The target is hydroxysteroid 17-beta dehydrogenase 6 from Theria.

Target sequence, possibly one domain of the protein: MLLYLAALVGLYYLVRWYRERQVVSHLHDTYIFITGCDSGFGNLLARQLDMRGLRVLAACLTEEGAEKLRKRASERLETVILDVTQTESIAAATEWVKERVGDRGLWGLVNNAGISPRITLSEWQKTEDFVNIFKVNLIGMTEVTLNMLPLVRKARGRIVNVASVMGRVAMSPASYSCSKYGVEAFSDVLR

Starting minibinder sequence: MPIFNLIEADSPELARAFVREVREKYGDPSLETEIIGVVRNREEDREIAEAYRDEGVEVIYVDD

The predicted pose of the binder on its target:
Amino acid sequence: MLLYLAALVGLYYLVRWYRERQVVSHLHDTYIFITGCDSGFGNLLARQLDMRGLRVLAACLTEEGAEKLRKRASERLETVILDVTQTESIAAATEWVKERVGDRGLWGLVNNAGISPRITLSEWQKTEDFVNIFKVNLIGMTEVTLNMLPLVRKARGRIVNVASVMGRVAMSPASYSCSKYGVEAFSDVLR
Amino acid sequence: MPIFNLIEADSPELARAFVREVREKYGDPSLETEIIGVVRNREEDREIAEAYRDEGVEVIYVDD
């Protein structure tokens, strides 16, 4: 499945950067904040990281999405409601994260939430329209990043932005690629 | 602090445009910024992969 492969690649780069810097002392004290966890890539990534023992702080747009995620995750995974288009929502989620990570900071920030274009029946949608939507998504990602940046710096962490405007990821599993990236990405971090 | 940008686009023109927008937004040289082009199909999307490479962006494939 294309979504599974994208999730594994994102995770691989998070782990690769970590290996190049420092080894965290405890995975259960390693916090990752992921936006857009109601479904799709964010939901999958959150569950996979939780399964590996990291402390996942998963932002969902709806309580229904948050509850569905929690039912498929360990007690370590916590959820917060976040609308990345609303400054007040971002500020509130930032304080929520700060309370949880404390002096350890935020090891990873994954910006995955965004708006999708409204699909019209027009066959003449222009490239410029999609670029403008992409710019709006970058604004939301940037605002989350600016709010979380002090926490990420405290942990000497990393930021992963996942950006697609037209992407409806095909739901076909890429089992070979998933197993390759999944095993290698986690092996050194999870020891 | 590394910032990894995983970008998926549905055309070569969008791929180029998205790369340029990310560079403008995260172009501060003090940031360790990396852009990674996510390409869905190695054969069907060859032109998209070429667009990323023309921009100096590493490509990964999400095979189906």

All structures and binding effects here are predictions from computer-built interfaces, not measurements.

## Candidate 1

Binder Pro2 and Phe4, on the first strand, contact target Arg158 and pair with the neighbouring backbone, and Phe4 also meets target Tyr13 and Val160. Binder Phe18, on the first helix, rests against target Val131, Phe134 and Val165. What do P2Y, F4I and F18L do?

Predicted affinity decreases, so the starting design remains the incumbent, the best so far. The model cannot place the candidate reliably. Strand and helix are altered together, so no single change can be blamed.

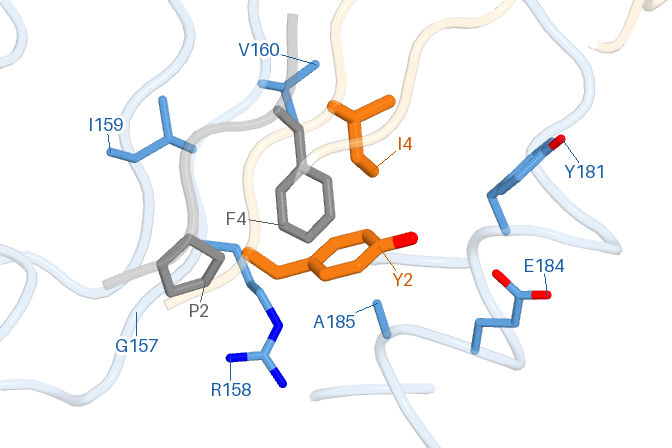
F4I and P2Y beside target Arg158, Ile159 and Val160, with old side chains gray, new ones orange and target residues blue. In every panel, a dashed line is a polar contact in that particular model; only those that persist from model to model count as bonds in the text.

## Candidate 2

Binder Asp10, in a loop, touches target Met166, while Glu21 lies along target Val131 and Phe134 and forms a salt bridge with Lys135. How do D10P and E21D fare alongside F18L at the helix's hydrophobic contact?

The candidate is a poorer predicted binder, again without a trustworthy placement. Aspartate has less reach than glutamate, but F18L, shared with the previous candidate, is also a suspect.

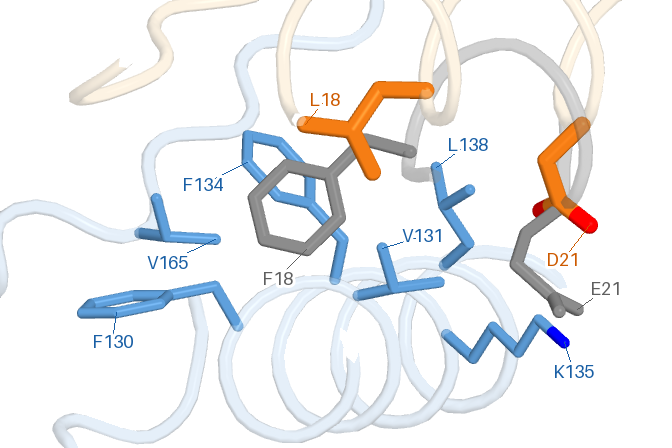
F18L and E21D near target Val131, Phe134 and Lys135.

## Candidate 3

Binder Glu8 hydrogen-bonds to target Ser164 and pairs its backbone with Ala163. Binder Ile60, on the third strand, contacts target Val9. What follows from E8R and I60W?

The modelled interface deteriorates. Arg8 keeps the backbone bond and reaches target Met166 and Tyr176, while Trp60 meets target Tyr13. The binder shifts, losing its salt bridge to target Lys135 and its Lys25 contact with target Thr142. The larger side chains may gain their contacts at the expense of the overall fit.

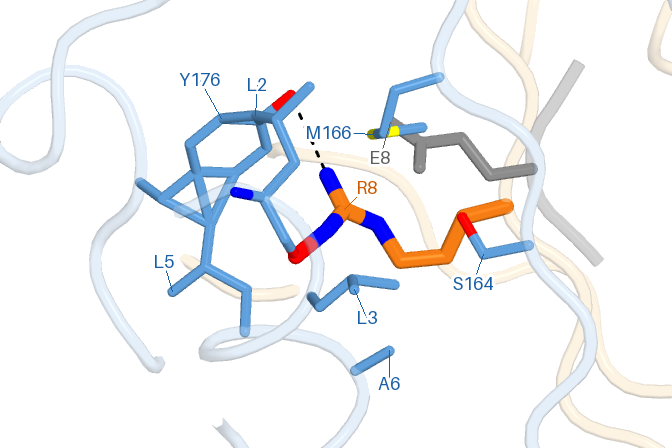
E8R among target Ser164, Met166 and Tyr176.

## Candidate 4

Binder Ile3 lies against target Ile159, Glu8 bonds to target Ser164, and Glu32 has no lasting partner. What is the effect of I3R, E8D and E32K?

Predicted affinity decreases sharply, and the binding position becomes uncertain. Placing charged arginine against hydrophobic Ile159 is a plausible cause, though it is not tested alone.

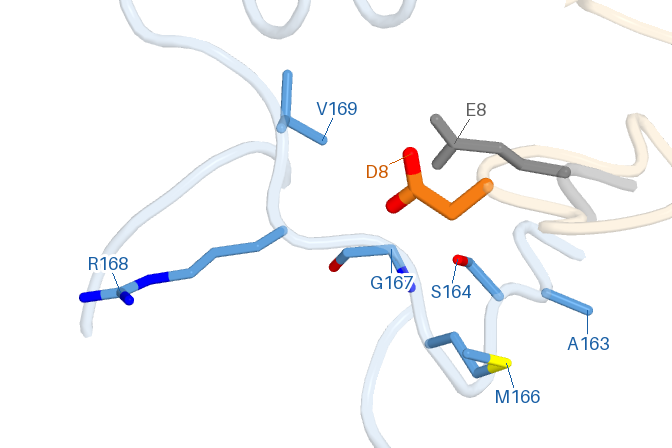
E8D, overlaid on the incumbent's pose, near target Ser164, Arg168 and Val169.

## Candidate 5

Binder Glu8 engages target Ser164, Glu21 bridges to target Lys135, and the loop residue Tyr26 only grazes the region around target Thr142. Do E8D, E21A and Y26L matter?

Predicted affinity is essentially unchanged, and the incumbent stays. Asp8 keeps the Ser164 bond and adds bonds to the target backbone at Arg168 and Val169. Ala21 still touches target Phe134 and Lys135, and Leu26 remains peripheral. The salt bridge appears dispensable, unless the new bonds offset its loss.

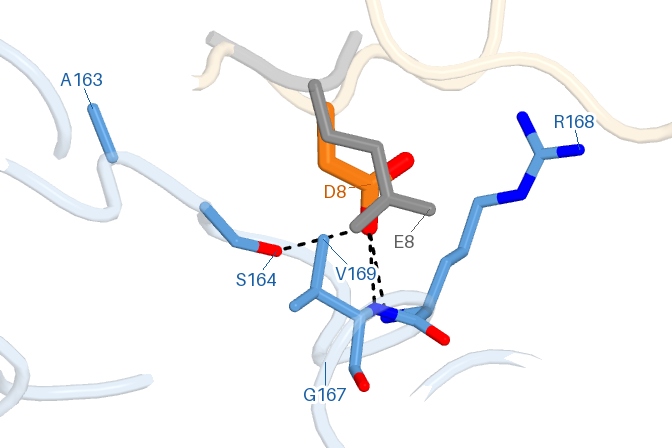
E8D beside target Ser164, Arg168 and Val169.

## Candidate 6

Binder Leu6 pairs its backbone with target Asn161 and Ala163, Glu8 continues that pairing, and Leu14 nestles against target Thr127 and Phe130. What happens with L6V, E8D and L14F?

This candidate is expected to be a weaker binder, with no dependable binding position. Since E8D was just tolerated, suspicion falls on the smaller valine or the bulkier phenylalanine.

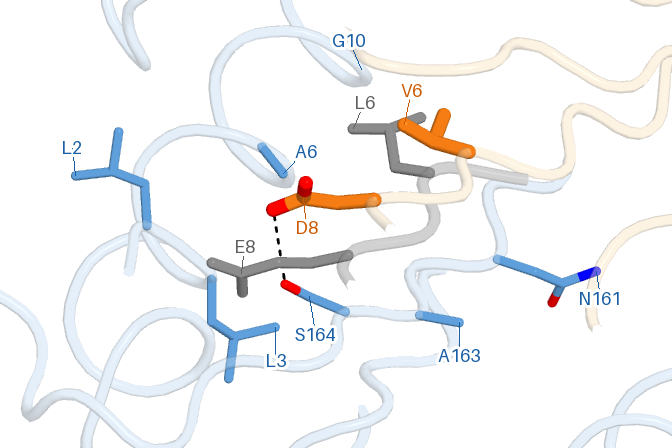
E8D and L6V near target Asn161, Ala163 and Ser164.

## Candidate 7

Binder Ile7 lightly brushes target Phe134 and Ala163, Glu8 bonds to target Ser164, and Ile36, on the second strand, contacts target Tyr13. Where do I7L, E8F and I36M lead?

The modelled interface is about as good as before, so nothing is kept. The binder shifts, Leu7 stays marginal and Met36 has no steady partner. Phe8 keeps its backbone bond and lies against target Val162, Ser164 and Cys178, so hydrophobic contact may compensate for the lost side-chain hydrogen bond.

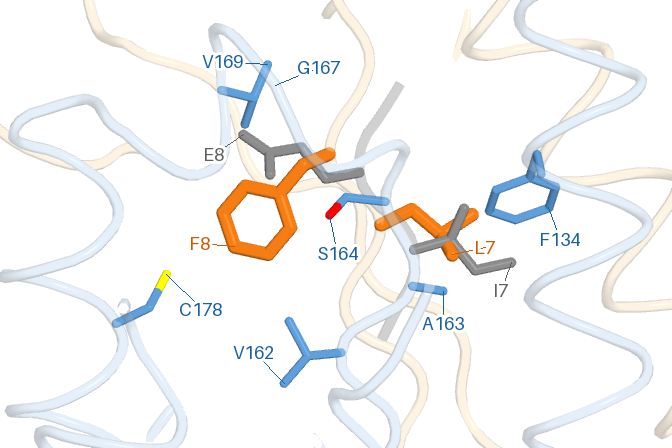
E8F and I7L with target Phe134, Val162, Ser164 and Cys178.

## Candidate 8

Binder Met1 sits among target Leu149, Val152 and Ile159, Phe18 covers the patch around target Phe134, and Asp63 makes no consistent contact. What about M1Q, F18Y and D63W?

By the model, the candidate is much less likely to bind, and its placement is unresolved. Glutamine and tyrosine both bring polar groups to hydrophobic surfaces, which may cost water interactions without replacing them.

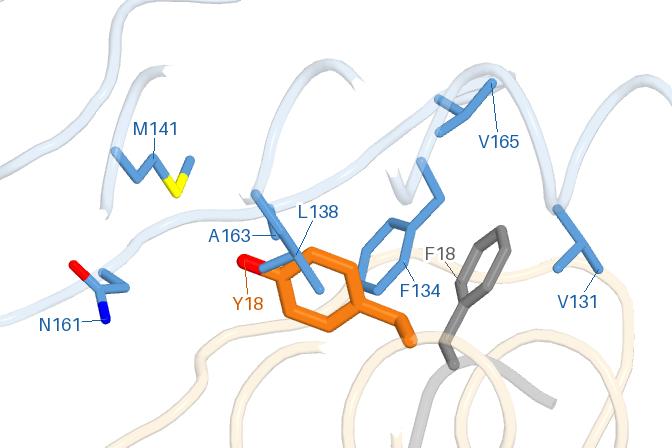
F18Y, overlaid on the incumbent's pose, near target Val131, Phe134 and Val165.

## Candidate 9

Binder Glu8 bonds to target Ser164, and Asp10 touches target Met166. How does the pair E8R and D10P compare?

Predicted affinity holds roughly level, leaving the incumbent in place. Arg8 retains only the backbone bond to target Ala163, and Pro10 still meets Met166. Both changes can evidently be tolerated, which suggests that their companions contributed to the declines in candidates 2 and 3.

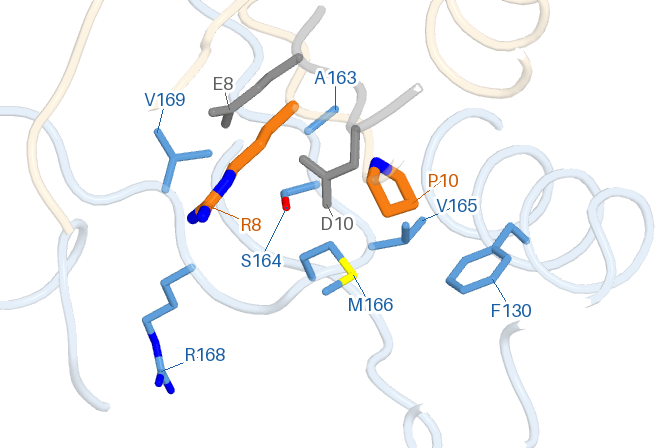
E8R and D10P near target Ala163, Ser164 and Met166.

## Candidate 10

Binder Leu14 contacts target Thr127 and Phe130, Glu58 has no stable partner, and Tyr61 skims target Leu5. What comes of L14F, E58F and Y61R?

The result is a far poorer predicted binder that the model cannot position with confidence. L14F has now appeared in two declines, hinting that a ring fits badly here, though other changes accompany it each time.

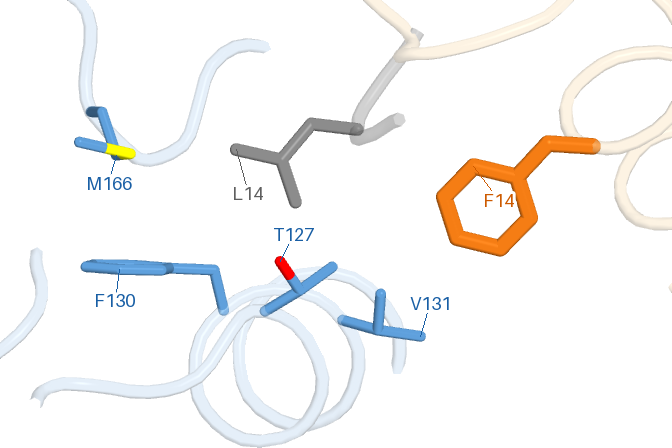
L14F, overlaid on the incumbent's pose, beside target Thr127, Phe130 and Val131.

## Candidate 11

Binder Phe4 contacts target Tyr13, Arg158 and Val160, Ile7 is marginal, and Phe18 meets target Val131, Phe134 and Val165. What do F4M, I7L and F18I bring?

Predicted affinity increases, and all three changes enter the new incumbent. Met4 keeps the strand pairing without the ring's contacts, Leu7 remains marginal, and Ile18 touches target Phe134 and Val165. The binder shifts: Pro2 loses its backbone bond to target Ile159, while Glu8 and Asp10 gain bonds to the target backbone at Val165 and Gly167.

Shedding the rings may let the strand settle further along its partner. Size alone is no explanation, since the F4I and F18L candidates declined.

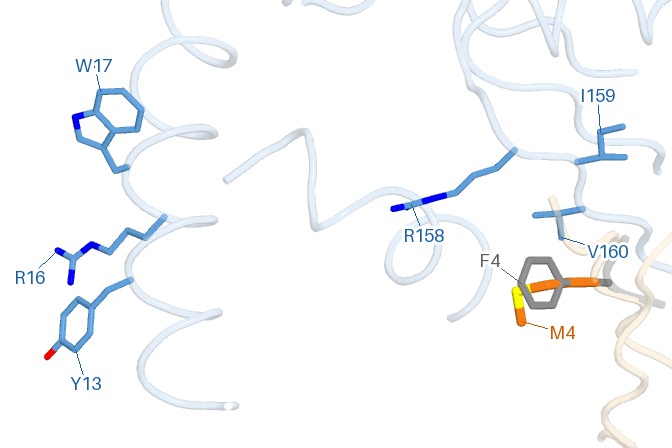
F4M beside target Tyr13, Arg158 and Val160.

## Candidate 12

In this incumbent, binder Leu6 contacts target Val160 and Val162, and the loop residue Lys25 lies against target Leu138, Ile139 and Thr142. How do L6I and K25Q perform?

The modelled interface improves, and both changes are carried forward. Ile6 preserves the strand pairing and now meets target Ala6 and Val9, while binder Met4 and Glu8 gain contacts with the same target helix. Gln25 stays against target Leu138 and Ile139. Isoleucine suits a strand and may link it to that helix, although removing lysine's charge from a hydrophobic surface could also help.

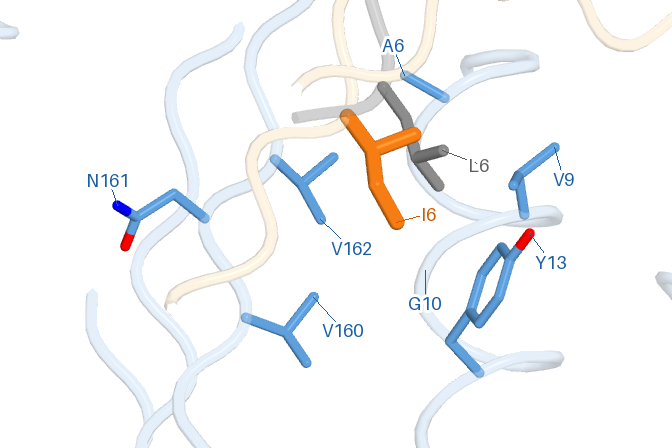
L6I among target Ala6, Val9, Val160 and Val162.

## Candidate 13

Binder Ile6 touches target Ala6 and Val9, Glu21 bridges to target Lys135, and Leu31 lies at the fringe of target Leu146 and Leu149. What do I6A, E21L and L31D produce?

This is expected to be a much weaker binder. Ala6 keeps its backbone bonds but exchanges those helix contacts for target Tyr181. Leu21 cannot form the salt bridge, and Asp31 finds no partner. Because E21A was tolerated, the likelier causes are a gap at position 6 or a charge near the target's leucines.

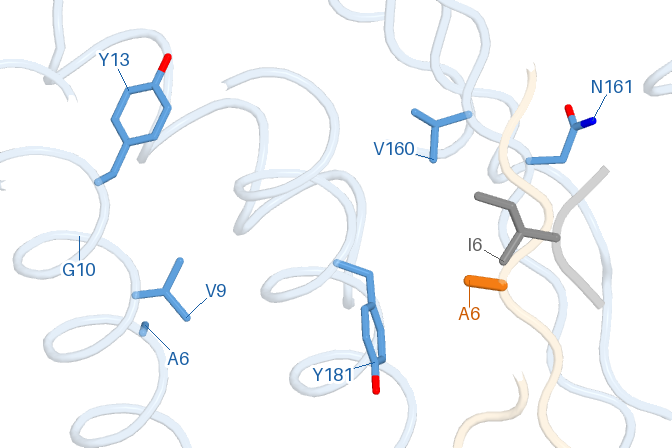
I6A with target Ala6, Val9 and Tyr181.

## Candidate 14

Binder Glu8 now bonds to target Ser164 and the backbone of target Leu5 and Ala6. Binder Ala9 just reaches target Val165, and Glu21 spans target Val131, Phe134 and Lys135. What is the verdict on E8Q, A9V and E21W?

The modelled interface deteriorates markedly. Gln8 loses the side-chain hydrogen bonds, Val9 presses against Val165, and Trp21 meets target Leu138 and Ile139 instead. The binder shifts and its helix loses contacts with target Thr127, Val131 and Phe134, perhaps displaced by the added bulk.

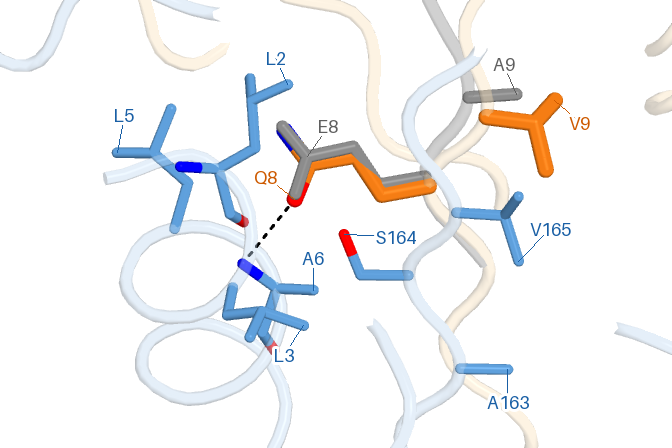
E8Q and A9V near target Leu2, Ser164 and Val165.

## Candidate 15

Binder Met4 lies against target Tyr13 and Val160, Ala9 borders target Val165, and Tyr26 now hydrogen-bonds to target Thr142 and Asn161. How do M4R, A9I and Y26L turn out?

Predicted affinity decreases steeply. Arg4 keeps the strand pairing but approaches target Arg158, making charge repulsion a likely contributor. Ile9 adds little contact, and Leu26 touches Thr142 without hydrogen-bonding. Binder Glu8 also loses its bond to target Ser164.

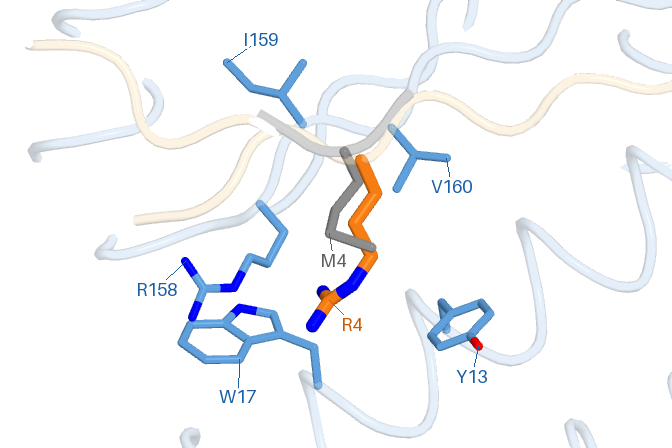
M4R beside target Tyr13, Arg158 and Val160.

## Candidate 16

Binder Asn5 hydrogen-bonds to target Asn161, Glu8 links target Ser164 with the target's first helix, and Leu14 contacts target Thr127 and Val165. What results from N5S, E8R and L14R?

The candidate is far less likely to bind, by the model, and no reliable arrangement emerges. Serine may fall short of Asn161, and Arg14 brings charge to a largely hydrophobic site. E8R, tolerated earlier, may also cost more in this incumbent.

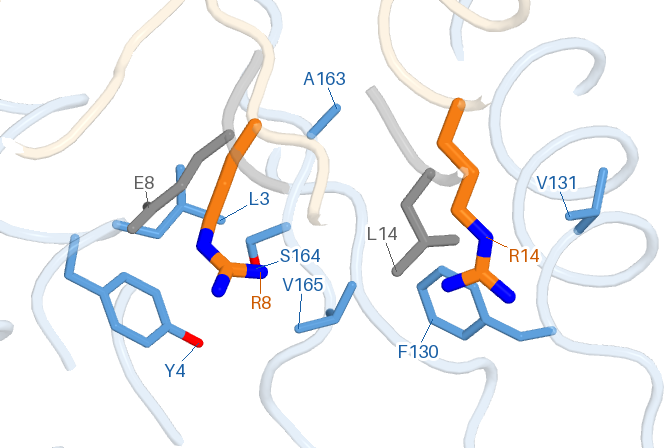
E8R and L14R near target Phe130, Val131, Ser164 and Val165.

## Candidate 17

Binder Ile3 contacts target Ile159, Tyr26 bonds to target Thr142 and Asn161, and the loop residue Val62 touches target Leu5. What do I3V, Y26R and V62S do?

The candidate is a better predicted binder and becomes the incumbent. Val3 keeps the Ile159 contact, Arg26 makes only slight contact with Thr142, and Ser62 forms a backbone hydrogen bond with target Ser177. Binder Gln25 now bonds to Thr142 and Asp28 meets target Leu149, though Glu8 loses its bonds to the target's first helix. A rearranged loop may account for the gain, but no change is isolated.

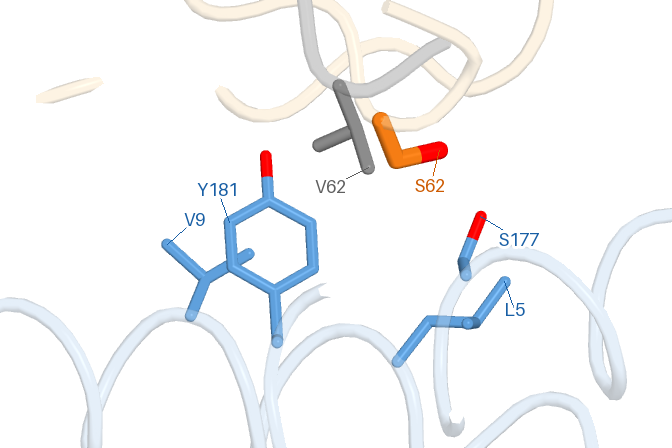
V62S near target Leu5, Ser177 and Tyr181.

## What the target favors

Candidate 17 is the best overall and is expected to be a much stronger binder than the start. It carries I3V, F4M, L6I, I7L, F18I, K25Q, Y26R and V62S.

Final sequence: MPVMNILEADSPELARAIVREVREQRGDPSLETEIIGVVRNREEDREIAEAYRDEGVEVIYSDD

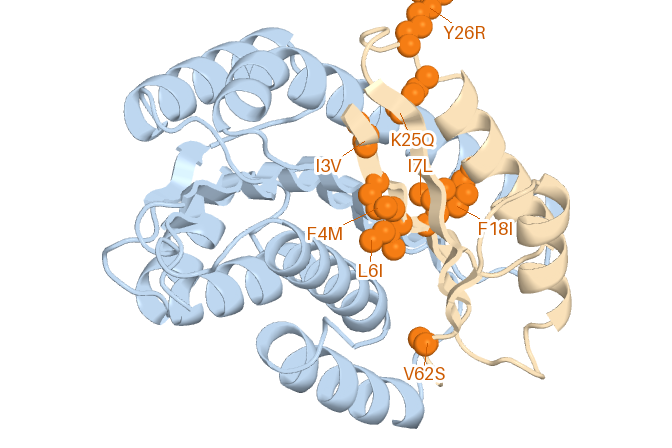
The final complex, with the target pale blue, the binder pale orange and side chains that differ from the start as orange spheres.

The predictions favor a binder strand paired with the target backbone from Ile159 to Val165, with Asn5 bonding to target Asn161. Hydrophobic side chains flank the pairing: Met1 and Val3 against target Ile159, methionine at position 4, and Ile6 against target Val9, Tyr13 and Val160. Binder Glu8 and Asp10 add hydrogen bonds around target Ser164 to Arg168, though both tolerated substitution in the starting design.

On the binder helix, the predictions favor Leu14, Ile18 and Val22 against the hydrophobic surface of target Val165, Phe134 and Leu138. The following loop suits polar residues, with Gln25 bonding to target Thr142, and Asp28 and Ser30 to target Arg153.

Since changes always came in groups, the cautions are inferences. The predictions argue against arginine at binder positions 3 and 4, polar groups at 1 and 18, shrinking position 6, enlarging position 9, and a ring or positive charge at 14.